The target is mRNA interferase, with this sequence: MSMSLLRRGQIVLVSFDPTVGSEARKTRPAVVVSNNAANSVAARSSQATITVLPVTSNTARVLPFQVLLPTDATGLDRDSKAQAEQVRTISVTRVIRPVGWVPAELMGAIDEALRVHLSL

The starting minibinder has this sequence: SYEDLFARARALGLADEVAEIRAYAAENGVDLDDMDSDDPEMDRREEEAEQMFLDLHKAIKARE

The predicted pose of the binder on its target:
């Protein structure tokens, strides 16, 4: 199974429901940020959820609650950014496949972006 | 989700600022839950929405 392992810092491709007026689901990369105990449950249960930060390739601005994700370090097709202000919980069944990983050095920035957004 | 940020903002007296962000998004076709357009005009609109979020975040911090 392509999702036999699900870990914090993994980049996965996620299927989002279509918006009004669209006939196709939209897929986007996302960074897994839920703790690994929760991720382990989600890896074996279709009823589980995970928490993710959506990723976009619009890097014209990288705000204090966002993190640049270089293509050459992550497995993403283009330089991108994680959007902590867009943090959301999704059903594990929306995960399509792994894409890559956030390097350990950048996970500190991911944590800080979440703290900024969430006032922790 | 931006809804937690908005709830926090309203509790701190920033309801007008939240309404401005929502009005901007509605008027300009920006989906605040899906700011990942490949269209240059939509990119500009989404970047403006991101600036409004930054300004809201700063206002929240000033009041906490």
């Amino acid at each position: 199974m392509s999702m036999s392992l699900l870990r914090r810092g993994q980049i996965v491709l996620v299927s989002f429901d279509p918006t009004v007026g669209s006939e196709a689901r939209k897929t986007r990369p996302a960074v897994v940020v839920s703790n690994n105990a929760a991720n382990s449950v989600a890896a074996r249960s279709s009823q589980a959820t995970i928490t993710v930060l959506p990723v976009t390739s619009n890097t014209a601005r990288v705000l204090p609650f966002q993190v640049l994700l270089p293509t050459d370090a992550t497995g993403l097709d283009r330089d991108s950014k994680a959007q902590a202000e867009q943090v959301r919980t999704i059903s594990v069944t929306r995960v399509i496949r792994p894409v890559g990983w956030v390097p350990a050095e950048l996970m500190g920035a991911i944590d800080e972006a979440l703290r900024v957004h969430l006032s922790l | 989700s931006y809804e937690d940020l908005f709830a926090r903002a309203r509790a701190l007296g920033l309801a007008d600022e939240v309404a401005e962000i929502r009005a901007y998004a509605a008027e300009n076709g920006v989906d605040l839950d899906d700011m990942d357009s490949d269209d240059p005009e939509m990119d500009r609109r989404e970047e403006e929405a991101e600036q409004m979020f930054l300004d809201l975040h700063k206002a929240i911090k000033a009041r906490e």

None of these binders has been made or tested, so every structure and every effect on binding is a prediction.

We begin with two mutations in the binder, Arg8 to Leu in the first helix and Asp34 to Glu in a loop, and the predicted effect is negative. Neither the starting design nor this variant can be placed reliably on the target, so we have no contacts to explain the difference. The starting design remains the running best.

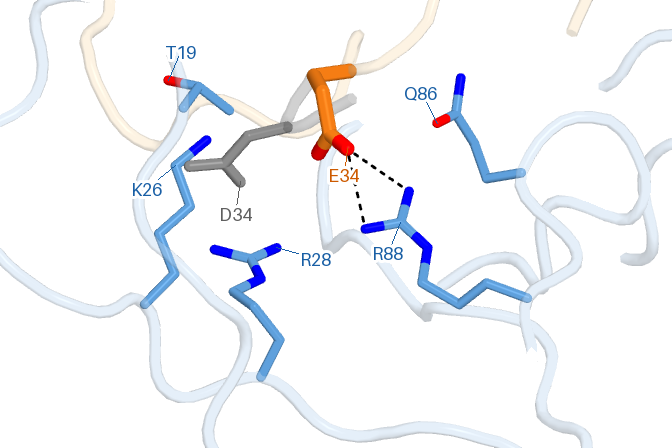
The binder's Asp34 to Glu mutation, with the old side chain in gray, the new one in orange, and target residues Thr19, Lys26, Arg28, Gln86 and Arg88 in blue. In every panel, a dashed line is a polar contact in that particular model; the text counts only contacts that most of the models share.

The next step pairs Glu47 to Asn with Gln51 to Asp, both in the binder's third helix, and it is predicted to be beneficial. We now have a credible model of the complex. Asn47 hydrogen-bonds to the target's Asn58 and rests against its Arg61, while Asp51 lies against that same arginine and forms a salt bridge with it. A carboxylate is a natural partner for arginine, but the mutations arrive together, so neither can take the credit alone. Both go forward in the new running best.

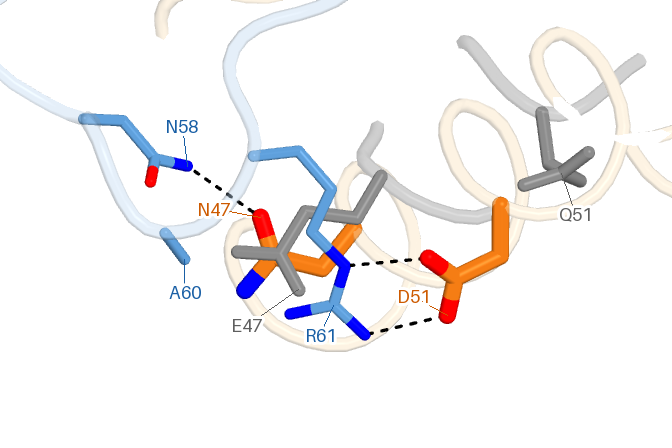
Glu47 to Asn and Gln51 to Asp, with target residues Asn58, Ala60 and Arg61.

In the same helix, Glu50 to Ala is predicted to be strongly deleterious. Glu50 forms a salt bridge with the target's Lys81, hydrogen-bonds to its Gln66 and lies against its Arg61 and Leu63. With alanine, the binder no longer has a dependable placement. A methyl group cannot replace those polar interactions, which apparently outweigh any repulsion between Glu50 and the target's nearby Glu85.

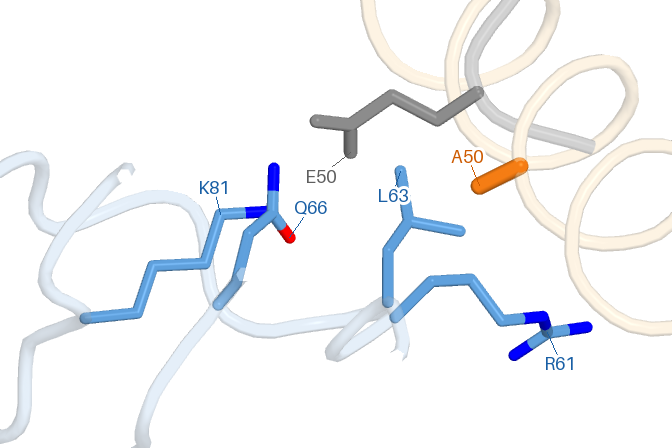
Glu50 to Ala, with target residues Arg61, Leu63, Gln66 and Lys81.

Now take Asp33 to Thr, in the binder's loop, together with Glu50 to Phe. The predicted effect is strongly negative, and the arrangement of the complex becomes uncertain. Asp33 only grazes the target's Gln86 and Arg88 at this stage. Given the alanine result, we can suspect the loss of Glu50, since an aromatic ring cannot form its salt bridge either, although the threonine may also contribute.

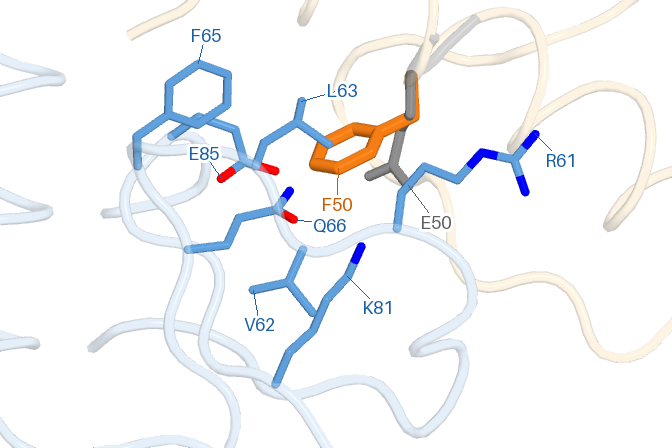
Glu50 to Phe, laid onto the earlier design's pose, with target residues including Arg61, Leu63, Gln66 and Lys81.

Further along the loop, Asp36 to Tyr is predicted to be neutral. The aspartate forms salt bridges with the target's Lys26 and Arg28, a backbone hydrogen bond with Lys26 and a hydrogen bond with Thr56, and it fits closely against these residues. Tyrosine keeps only the packing against Arg28 and Thr56. Perhaps the broad ring makes up for the lost polar interactions. The running best keeps Asp36.

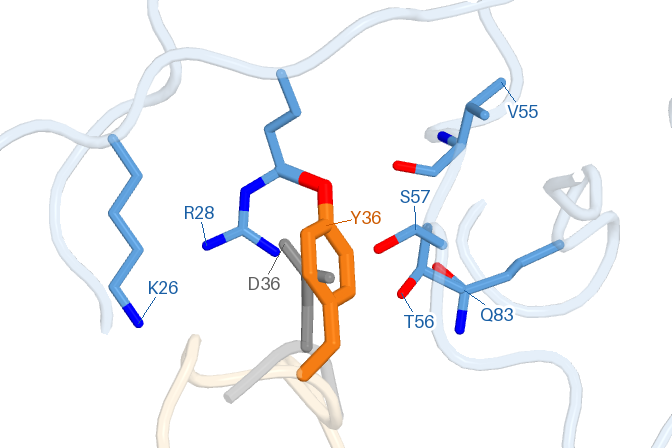
Asp36 to Tyr, with target residues including Lys26, Arg28 and Thr56.

Back in the third helix, the predicted effect of Asp51 to Glu is negative. Aspartate holds a salt bridge with the target's Arg61, whereas the glutamate variant yields no trustworthy complex. The charge is the same and the side chain is just one methylene longer, which suggests that reach and geometry matter at this position.

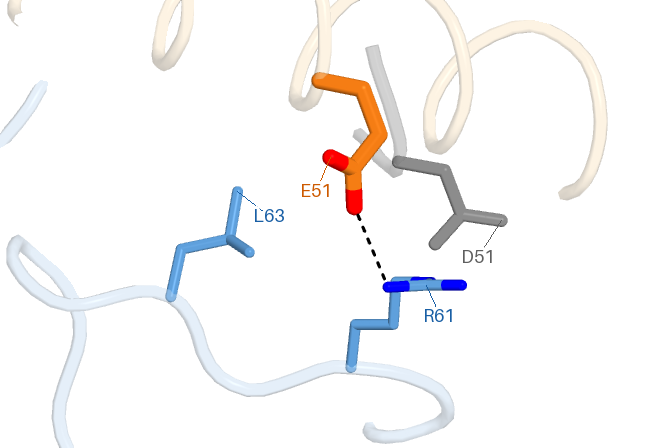
Asp51 to Glu, with target residues Arg61 and Leu63.

Asp43 to Arg reverses a charge earlier in that helix, and this step is predicted to be strongly beneficial. The aspartate only brushes the target's Asn58. Arginine settles against Asn58 and hydrogen-bonds to the neighboring Ser57, while elsewhere the binder's Tyr2 gains a hydrogen bond between its backbone and that of the target's Glu85. The longer side chain plausibly reaches a surface that aspartate cannot, even though it brings a positive charge near the target's Arg78. Arg43 joins the running best.

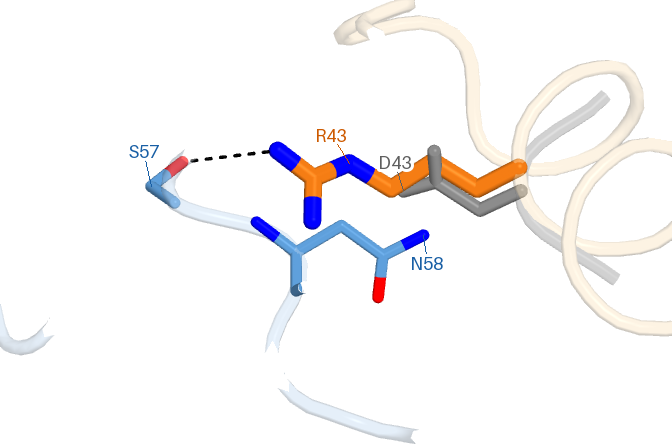
Asp43 to Arg, with target residues Ser57 and Asn58.

At the same position, Arg43 to Met has an essentially neutral predicted effect. Methionine stays against the target's Asn58, giving up the hydrogen bond to Ser57 but also removing the like charge near Arg78. The binder's Tyr2 rearranges its contact with the target's Glu85, and Asp51 gains packing against the target's Arg61. It seems that a long, flexible side chain can serve here without a positive charge. We keep Arg43.

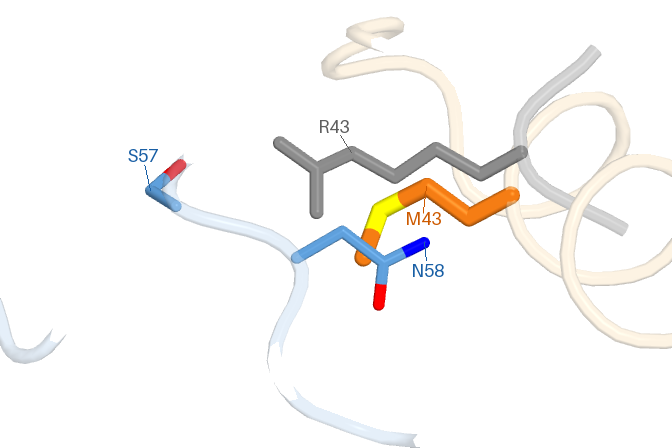
Arg43 to Met, with target residues Ser57 and Asn58.

For Phe53 to Leu, also in the third helix, the predicted effect is strongly positive. The local contacts do not explain it: phenylalanine only skims the target's Leu63 and Phe65, and leucine only skims Leu63. There are changes elsewhere, however. The binder's Tyr2 now nestles against the target's Phe65 and Glu85, and a different hydrogen bond to Glu85 replaces the one between their backbones. Meanwhile, the binder's Ser1 loses a backbone hydrogen bond with the target's Val87, and Asp31 loses its packing against the target's Thr19. The smaller side chain may let the binder seat itself differently. Leu53 is carried into the running best.

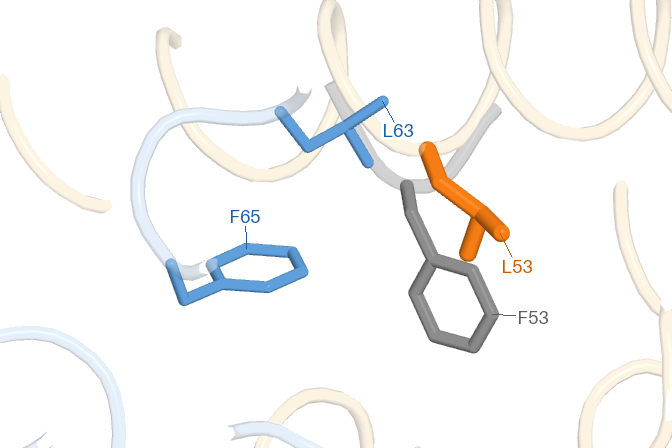
Phe53 to Leu, with target residues Leu63 and Phe65.

In the binder's first helix, Tyr2 to Phe removes a hydroxyl group and is predicted to be deleterious. The ring still lies against the target's Phe65 and Glu85, and now reaches Leu63, but the hydrogen bond to Glu85 is gone. The binder's Arg8 also loses its hydrogen bond to the target's Ser119, while Asn47 gains one to the target's Asn58. The hydroxyl appears to be worth more than the added hydrophobic contact.

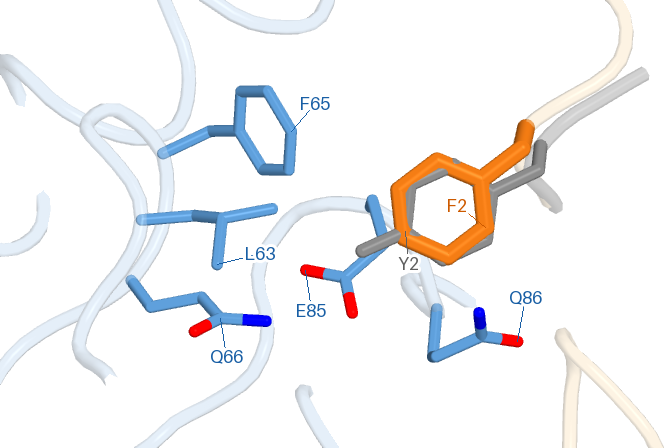
Tyr2 to Phe, with target residues including Leu63, Phe65 and Glu85.

Combining Asp33 to Lys in the loop with Arg43 to Trp in the third helix has a strongly negative predicted effect. In the running best, Asp33 hydrogen-bonds to the target's Gln86, and Arg43 engages the target's Ser57 and Asn58. The variant cannot be positioned with any certainty. The reversed charge, the rigid and bulky indole, or both could be responsible.

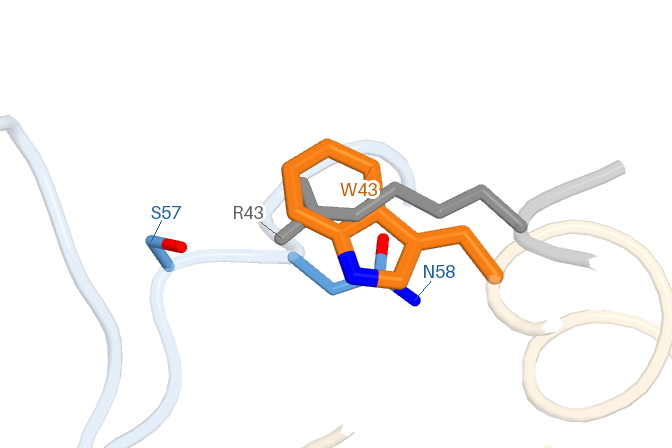
Arg43 to Trp, with target residues Ser57 and Asn58.

On its own, Asp33 to Asn is predicted to be neutral. The amide has nearly the shape of the carboxylate, and it preserves both the hydrogen bond and the packing with the target's Gln86. That partner is uncharged, so it is reasonable that a negative charge would be dispensable here. The running best retains Asp33.

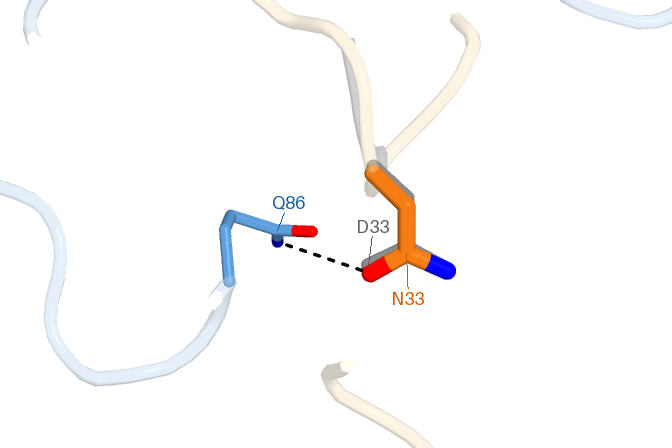
Asp33 to Asn, with target residue Gln86.

Staying in the loop, we come to Asp36 to Ser, which is predicted to be strongly deleterious. The salt bridges to the target's Lys26 and Arg28 disappear, along with the hydrogen bond to its Thr56, and serine hardly reaches any of them. The binder's Asp34 also loses its packing against the target's Thr19. Recall that tyrosine is tolerated here in an earlier design. The likely difference is that tyrosine still fills the space, whereas serine gives up both charge and packing.

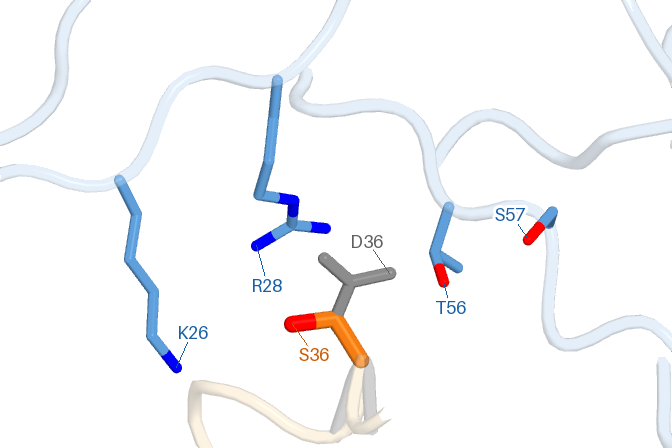
Asp36 to Ser, with target residues Lys26, Arg28, Thr56 and Ser57.

When Met35 to Leu in the loop accompanies Glu50 to Ile in the third helix, the predicted effect is strongly negative, and no reliable complex emerges. Met35 has only glancing contact with the target's Thr56, Asn58 and Gln83, while Glu50 supplies the salt bridge to its Lys81. The result fits the other nonpolar replacements of Glu50, though we cannot rule out a cost from the leucine.

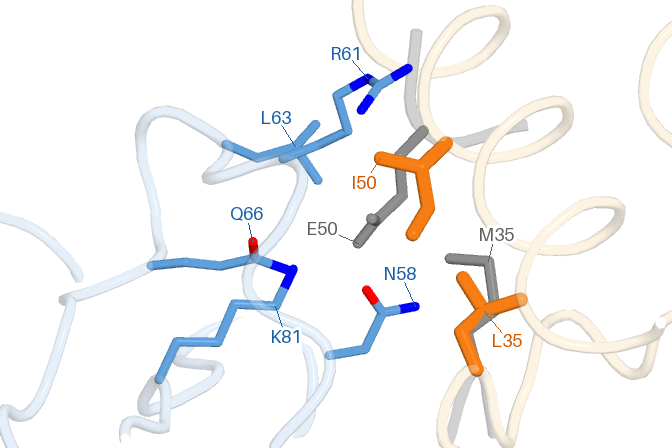
Glu50 to Ile and Met35 to Leu, with target residues Asn58, Arg61, Leu63, Gln66 and Lys81.

Another step joins Asp34 to Ala in the loop with Asn47 to Asp in the third helix. It is predicted to be strongly deleterious, and it leaves the binder's position unresolved. Alanine cannot make the salt bridges that Asp34 forms with the target's Lys26 and Arg28. An acid at position 47 might look attractive, since Asn47 rests on the target's Arg61, but this pair cannot tell us whether it helps or hurts.

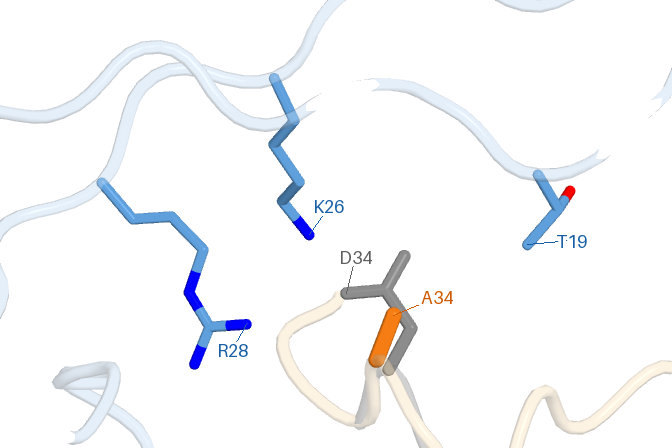
Asp34 to Ala, with target residues Thr19, Lys26 and Arg28.

With Asp51 to Lys, a charge reversal in the third helix, the predicted effect is strongly negative. Lysine still lies against the target's Arg61, but the salt bridge is lost. Elsewhere, the binder gains contacts through Asn47 and Leu54 and loses others through Arg8, Asp34 and Glu46. Taken with the glutamate result, this suggests that Arg61 is best matched by a side chain that is both acidic and short.

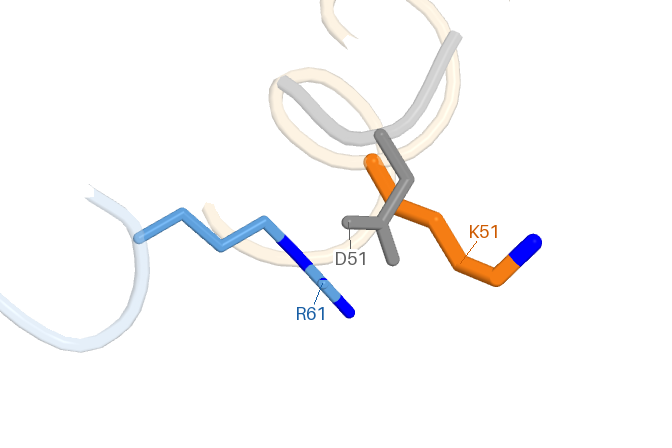
Asp51 to Lys, with target residue Arg61.

Asp34 to Gln in the loop and Glu46 to Ser in the third helix are together predicted to be deleterious. Gln34 hydrogen-bonds to the target's Thr19 and sits against Thr19 and Lys26, but it lacks the aspartate's salt bridges to Lys26 and Arg28. Ser46 scarcely reaches the target's Asn58, to which Glu46 hydrogen-bonds. The binder's Asp36 also loses its hold on the target's Thr56. Both mutated sites give something up, so either may account for the decline.

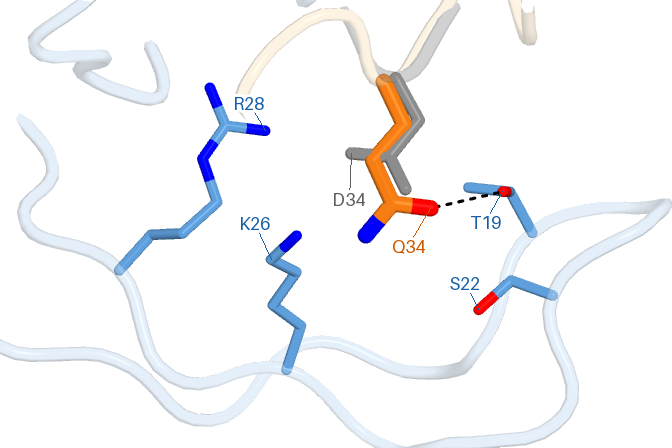
Asp34 to Gln, with target residues Thr19, Ser22, Lys26 and Arg28.

Now consider Asp33 to Leu in the loop with Arg43 to Val in the third helix, where the predicted effect is strongly negative. Leu33 trades the contacts with the target's Gln86 for a backbone hydrogen bond to its Arg88. Val43 loses the hydrogen bonding to the target's Ser57 and makes only faint contact with Asn58. Other contacts shift in both directions. The short, branched valine may lack the reach of arginine or methionine, but its effect is not isolated here.

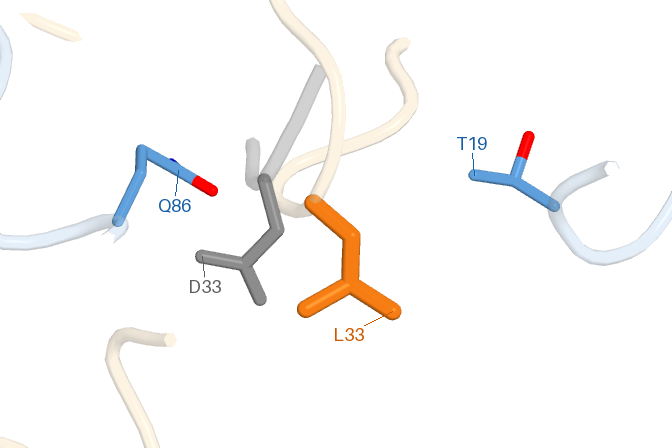
Asp33 to Leu, with target residues Thr19 and Gln86.

The best design overall therefore carries Asp43 to Arg, Glu47 to Asn, Gln51 to Asp and Phe53 to Leu. It ranks far above the starting design, and its interface is predicted with confidence.

Its sequence is: SYEDLFARARALGLADEVAEIRAYAAENGVDLDDMDSDDPEMRRRENEAEDMLLDLHKAIKARE

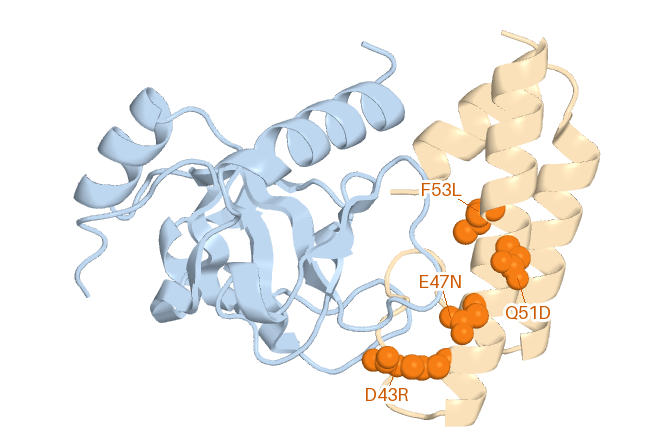
The whole final complex, with the target in pale blue, the binder in pale orange, and the side chains that differ from the start as orange spheres.

So what does this target want from a binder? The predictions favor acidic side chains facing its basic residues. In the binder's third helix, that means Glu50 against the target's Lys81 and the short Asp51 against its Arg61, with Asn47 packed alongside. In the binder's loop, it means Asp34 and Asp36 against the target's Lys26 and Arg28, although tyrosine can stand in at position 36 in an earlier design. Position 33 accepts either aspartate or asparagine as a hydrogen-bonding partner for the target's Gln86.

Beyond charge pairing, the predictions favor a long, flexible side chain at binder position 43, arginine or methionine, to reach the target's Asn58, which the binder's Glu46 also engages. They favor tyrosine at position 2 for its hydrogen bond to the target's Glu85, and leucine over phenylalanine at position 53, even though that residue hardly meets the target. The binder's Leu54 and His57 add packing around the target's Pro64 and Phe65, but neither is varied here.

The changes to avoid, by these predictions, are a nonpolar residue at binder position 50, a longer or positively charged one at 51, serine at 36, aspartate at 43 and loss of the hydroxyl at 2. Replacing Asp34, or putting tryptophan or valine at 43, also looks unfavorable, though that evidence comes only from paired mutations.